# Nanobody substitutions at a helical site on a DUF721 protein

The target was a bacterial DUF721 domain-containing protein. The binding site lay on its helices, where hydrophobic side chains sat among charged ones.

Target sequence: MHRRWMMPETIRGEMRPLGYLIELWASSLGIRKRLLEWRACCLWKEVVGEAIARHATAVGVQEGVLVVRVQSAPWRNELFFMKSDIVDKVNRKVGRKVIKDIRFIQ

Starting nanobody sequence: QVQLVESGGGLVQAGGSLRLSCAASGSSISRYVIGWYRQAPGKQRDFLAVILRLGITDYADSVKGRFTISRDNAKNTAYLQMNSLKVEDTAVYYCAAKSFGPNGYDYWGQGTQVTVSS

All structures and outcomes here were computed, and none was measured. Residues are numbered sequentially along each chain, not by an antibody scheme. Each design was made from and compared with the template, the best design up to that point, and substitutions were carried forward only where stated.

At the start, the binder's CDR2 loop lay against target Trp75, Glu78 and Phe81. In its CDR3 loop, Phe100 met a largely hydrophobic patch of target Val47, Val48, Met82, Asp85 and Ile86.

## 1. R53K, L54W

With R53K and L54W in CDR2, the design was predicted to bind more weakly. Lys53 kept the positive charge but lost arginine's salt bridge to target Asp85 and its contact with Phe81. Trp54 reached no new partner, and binder Gly55 and Ile56 lost their backbone hydrogen bonds to target Glu78.

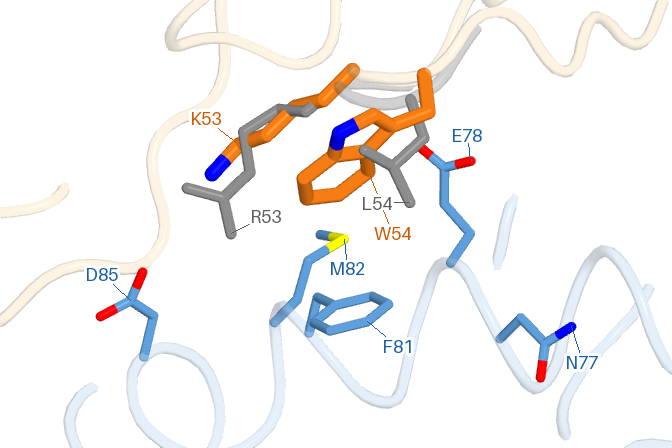
R53K and L54W (old side chains gray, new orange) near target Glu78, Phe81 and Asp85 (blue). Here and below, any dashes link polar atoms that lie close in one sampled model; some don't hold up in repeat predictions, and the text doesn't count them.

## 2. L52F

The L52F design was predicted to bind more weakly. Binder Leu52 had nestled against target Ile52, Trp75 and Glu78. The larger ring may have lacked room, but the complex was too uncertain to show this.

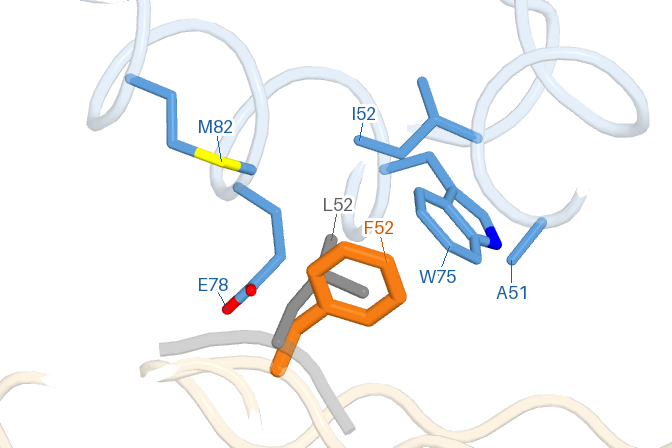
L52F beside target Ile52, Trp75 and Met82.

## 3. L54F, G55A, F100Y

Combining L54F, G55A and F100Y weakened predicted binding. All three positions kept their contacts, and Tyr100 added a hydrogen bond to the backbone of target Val48. However, binder Arg53 lost target Phe81 and Asp85, which may have outweighed that gain.

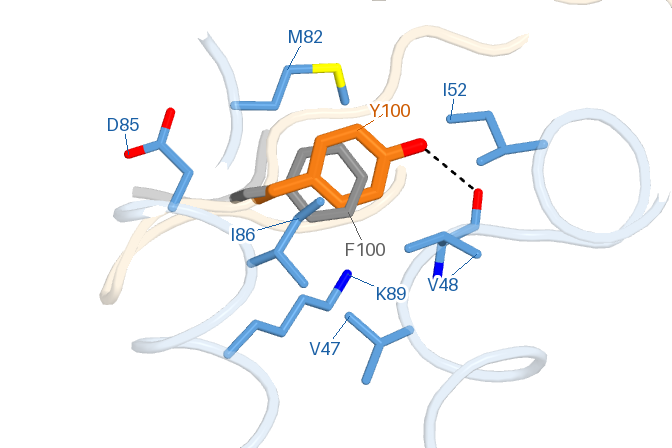
F100Y among target Val48, Met82 and Ile86.

## 4. L52F, I56A

Carrying both L52F and I56A, the nanobody was predicted to bind far more tightly and became the template. Phe52 kept leucine's partners and added target Ala51 and Met82, while Ala56 still met target Pro74, Trp75 and Glu78. The gain came although binder Arg53 lost its salt bridge. Since L52F alone had fared worse, shrinking binder residue 56 plausibly made room for the ring.

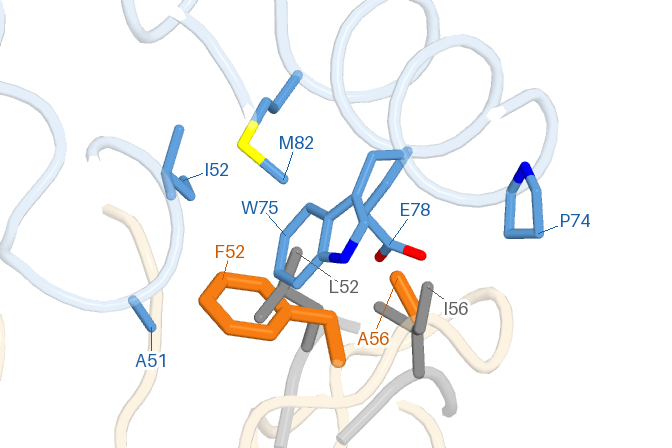
L52F and I56A against target Pro74, Trp75, Glu78 and Met82.

## 5. F52Y, L54R, A56F

Substitutions F52Y, L54R and A56F gave much weaker predicted binding. No reliable arrangement of the complex emerged. Binder positions 52 and 56 both faced target Trp75 and Glu78, so two aromatic rings may have crowded each other, though L54R could also have contributed.

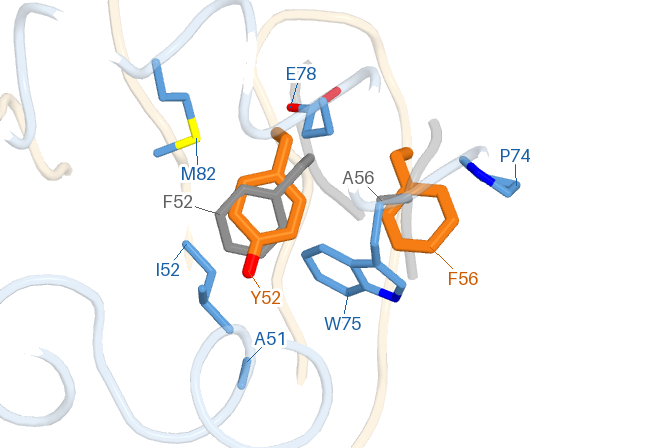
F52Y and A56F near target Ile52, Trp75 and Glu78.

## 6. L54I

With L54I alone, the design was predicted to bind more weakly. Ile54 retained leucine's contacts with target Glu78 and Phe81, while binder Asp58 lost its packing against target His55. Isoleucine branches closer to the backbone and may have shifted the loop.

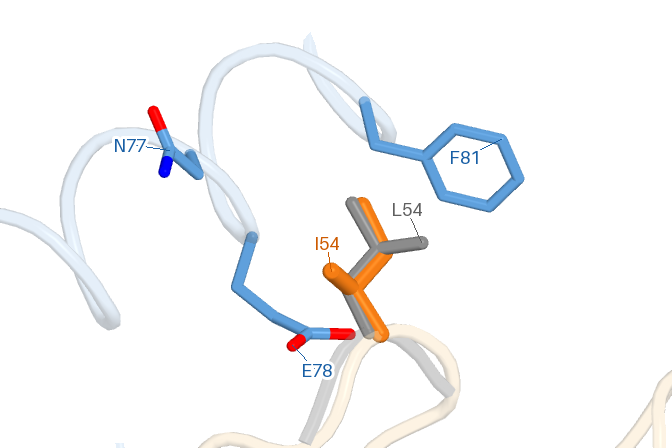
L54I beside target Asn77, Glu78 and Phe81.

## 7. F52Y, R53G, A56T

The F52Y, R53G and A56T design was predicted to bind far more weakly. Tyr52 gained a hydrogen bond to the backbone of target Ile52, and Thr56 one to target Glu78, but they lost target Ala51 and Pro74, respectively. Gly53 only grazed target Glu78 and Phe81. The new bonds apparently did not repay the lost packing.

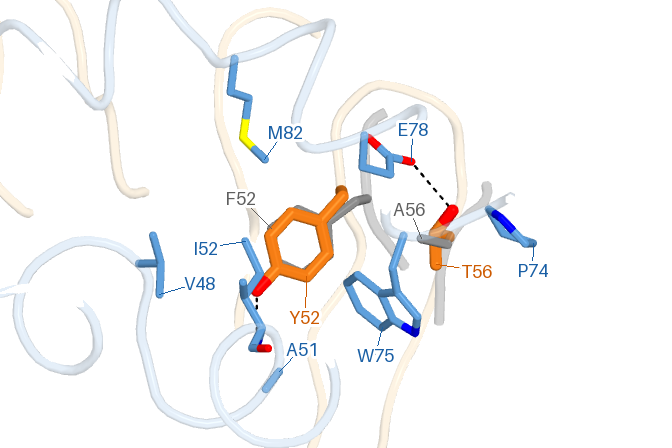
F52Y and A56T near target Ile52, Trp75 and Glu78.

## 8. G55D, D58N, Y59L

After G55D, D58N and Y59L, predicted binding was much weaker. The binder could not be placed with confidence. Its Asp58 had formed a salt bridge with target Arg54, which neutral asparagine cannot do, and its new Asp55 may have been repelled by target Glu78.

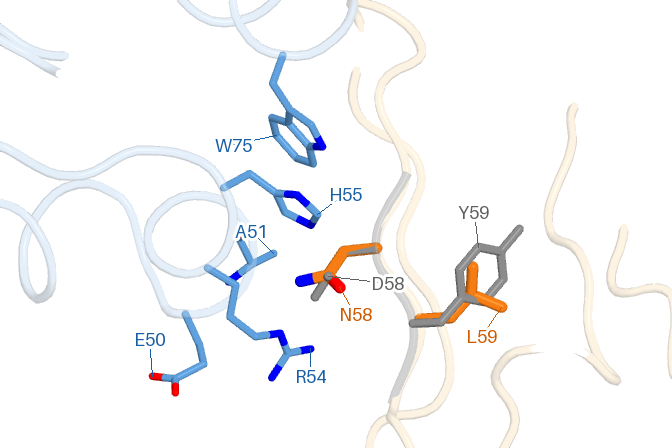
D58N and Y59L, overlaid on the template's pose, near target Arg54 and His55.

## 9. F100W

With F100W in CDR3, the design was predicted to bind more tightly and became the template. In the preceding template, binder Phe100 had steadily touched only target Met82, whereas Trp100 also reached target Ile86 and Lys89. The broader indole ring probably covered more of this patch, including the hydrocarbon part of the lysine.

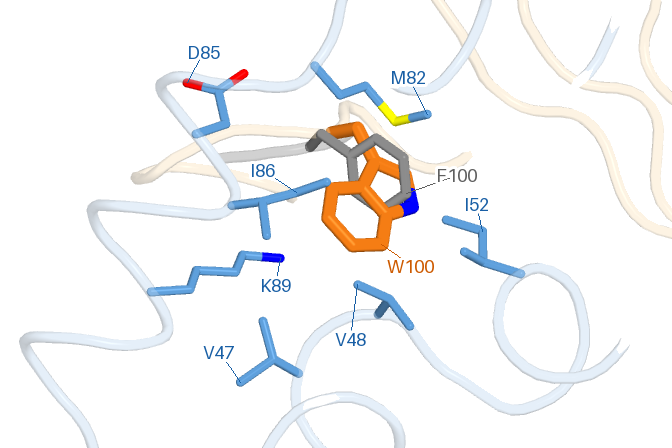
F100W against target Met82, Ile86 and Lys89.

## 10. T57A, K98D, G101S

Together, T57A, K98D and G101S tightened predicted binding, and all three were carried forward. Their own contacts were unchanged: Ala57 kept a backbone hydrogen bond to target Trp75, Asp98 had no stable partner, and Ser101 only brushed target Lys89. Binder Arg53, however, regained its salt bridge to target Asp85. The charge reversal at binder position 98 may also have suited target Lys89, but no substitution was tested separately.

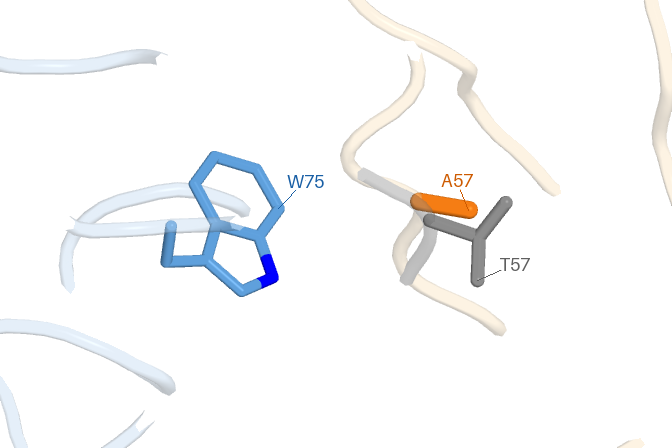
T57A beside target Trp75.

## 11. R53P, W100F, P102E

A design with R53P, W100F and P102E was predicted to bind far more weakly. Pro53, lacking both a charge and a backbone NH, lost the bonds to target Asp85 and Glu78. Phe100 gave up target Met82 and Lys89, and Glu102 lost proline's contact with target Arg92 despite their opposite charges. Binder Arg31 picked up target Phe81 and Asp85, evidently without compensating.

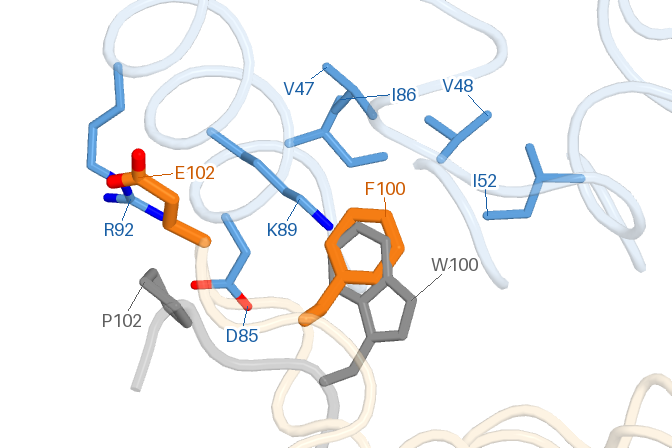
W100F and P102E near target Ile86, Lys89 and Arg92.

## 12. F52M, A56G, P102D

Introducing F52M, A56G and P102D greatly weakened predicted binding. The modelled complex was unreliable, leaving the cause open. The substitutions removed side chains that had rested on target Trp75 and Arg92, and adding glycine while removing proline may have loosened both loops.

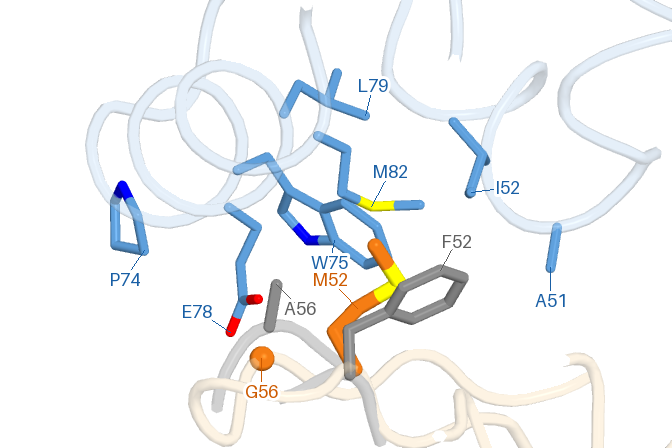
F52M and A56G near target Trp75, Glu78 and Met82.

## 13. F52V, R53Y, D58F

With F52V, R53Y and D58F, the nanobody was predicted to bind much more weakly. Its position on the target was uncertain. Neither new aromatic residue could replace the salt bridges to target Asp85 and Arg54, and valine was probably too short to fill the space left by binder Phe52.

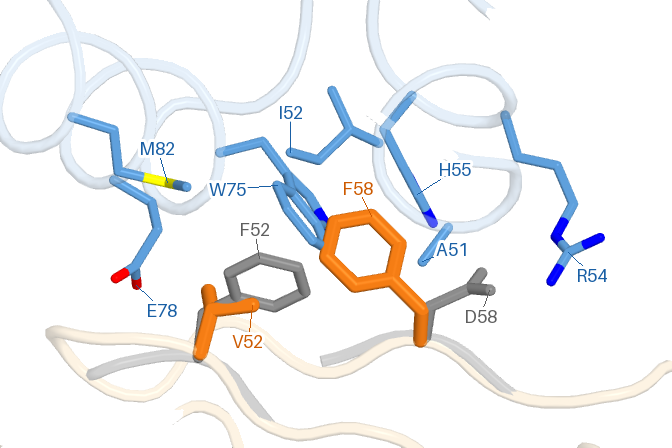
D58F and F52V, overlaid on the template's pose, near target Ile52, Arg54 and Trp75.

## 14. F52K, R53W, A57M

The combination of F52K, R53W and A57M was predicted to bind far more weakly. The binder moved to another surface, with Lys52 against target Gln62 and Trp53 against target Val59, Gly60, Gln62 and Val67. The cost of burying a charge in place of binder Phe52 may have disfavored the original site.

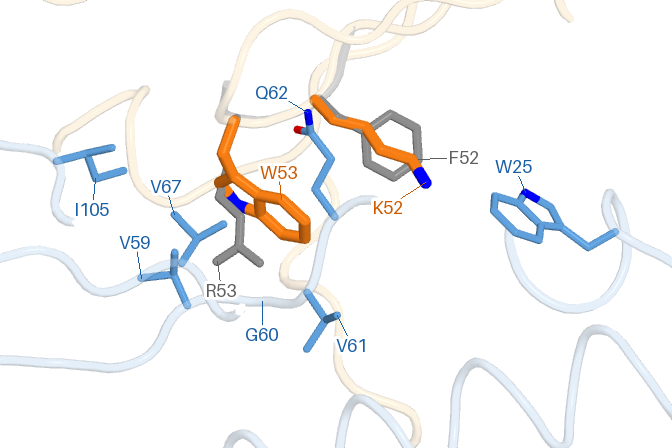
R53W and F52K near target Val59, Gln62 and Val67, with the template overlaid on the new pose.

## 15. R53P

On its own, R53P weakened predicted binding. Pro53 still touched target Phe81 but lost the backbone hydrogen bond to Glu78 and the salt bridge to Asp85, suggesting that packing alone was insufficient here. The drop was smaller than in design 11, so the CDR3 substitutions there probably carried a further cost.

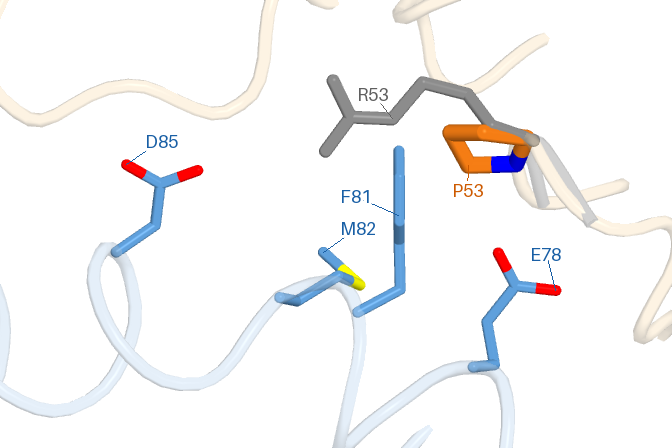
R53P beside target Glu78, Phe81 and Asp85.

## 16. F52L, A56V, Y105R

The design bearing F52L, A56V and Y105R was predicted to bind much more weakly. Leu52 no longer reached target Met82, although Val56 added target Pro74. This roughly undid the large and small pairing of design 4, a likely cause. Binder position 105 had no stable target contact before or after, but an indirect effect remained possible.

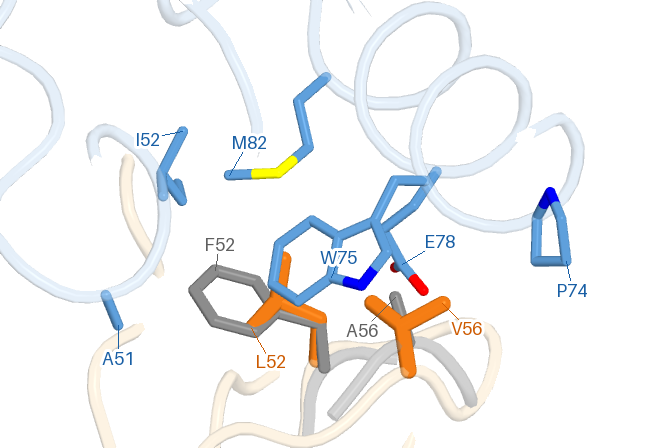
F52L and A56V near target Pro74, Trp75 and Met82.

## 17. F52M

With only F52M, the binder was predicted to bind more weakly. Met52 kept target Ile52, Trp75, Glu78 and Met82 as partners, so the contacts did not explain the result. A flat, rigid ring may have filled this space better than a flexible chain.

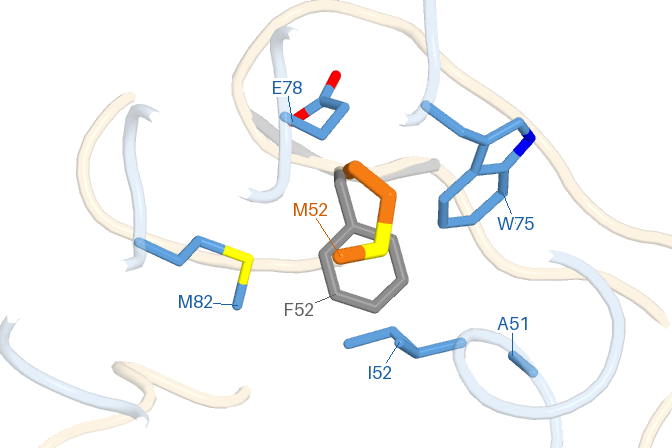
F52M among target Ile52, Trp75, Glu78 and Met82.

## 18. R53S, L54Y

Pairing R53S with L54Y made predicted binding far weaker. Ser53 kept the backbone hydrogen bond to target Glu78 but lost Phe81 and Asp85, while Tyr54 only matched leucine's contacts. As in design 1, arginine's reach was probably missed, though the aromatic neighbor may have shared the cost.

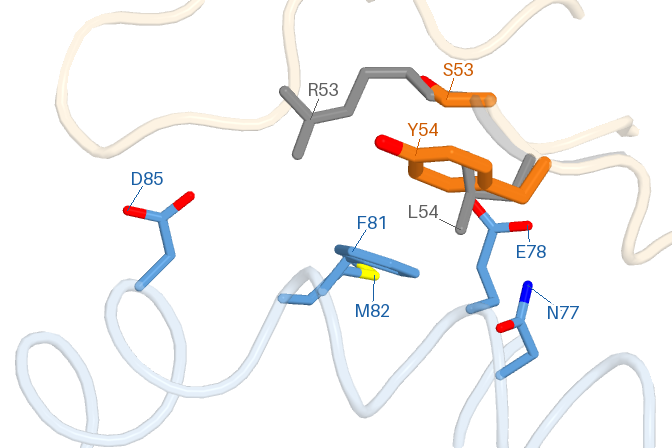
R53S and L54Y near target Glu78, Phe81 and Asp85.

## 19. L54N, W100I

The L54N and W100I design was predicted to bind much more weakly. No dependable complex was obtained. Polar asparagine may have suited target Phe81 poorly, and isoleucine offered less surface than tryptophan to the patch around target Met82 and Ile86.

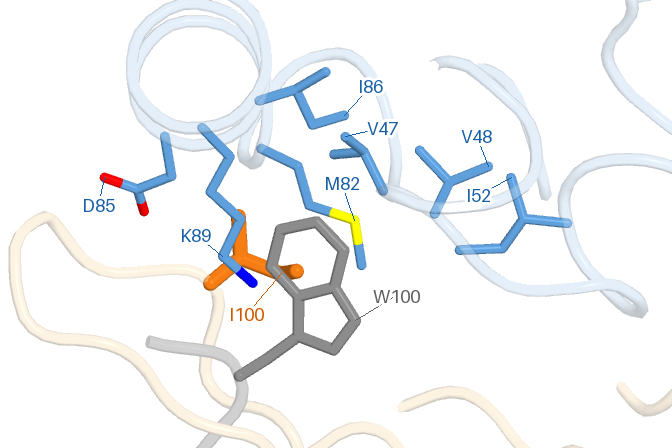
W100I among target Val48, Met82, Ile86 and Lys89.

## The resulting nanobody and the site's preferences

Design 10 was the best overall, carrying L52F, I56A, T57A, K98D, F100W and G101S. It was predicted to bind far more tightly than the starting nanobody, with a confidently modelled interface.

Final sequence: QVQLVESGGGLVQAGGSLRLSCAASGSSISRYVIGWYRQAPGKQRDFLAVIFRLGAADYADSVKGRFTISRDNAKNTAYLQMNSLKVEDTAVYYCAADSWSPNGYDYWGQGTQVTVSS

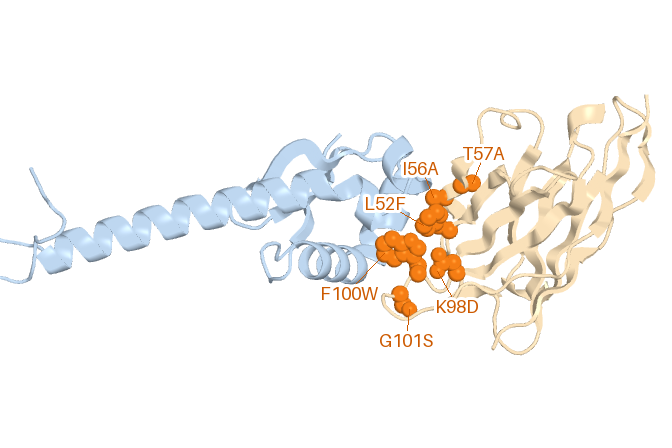
The final complex, with the target pale blue, the binder pale orange and the substituted side chains as orange spheres.

The predictions favored two aromatic anchors on the binder. Phe52 sat against target Ile52, Trp75, Glu78 and Met82, and helped when paired with the small Ala56. Trp100 covered target Val48, Ile52, Met82, Asp85, Ile86 and Lys89, with binder Pro102 resting on target Arg92.

Around these anchors, the favored design kept salt bridges from binder Arg53 to target Asp85 and from binder Asp58 to target Arg54, with binder Leu54 against target Phe81. The backbone of binder residues 53 to 56 hydrogen-bonded to target Glu78. Binder Ala57, Asp98 and Ser101 were supported only as a group.

Single substitutions argued against methionine at binder position 52, proline at 53 and isoleucine at 54. Less directly, combined substitutions argued against polar groups at 52, bulk at 56 beside Phe52, aromatic residues at 54, smaller side chains at 100, and replacing Arg53 or Asp58.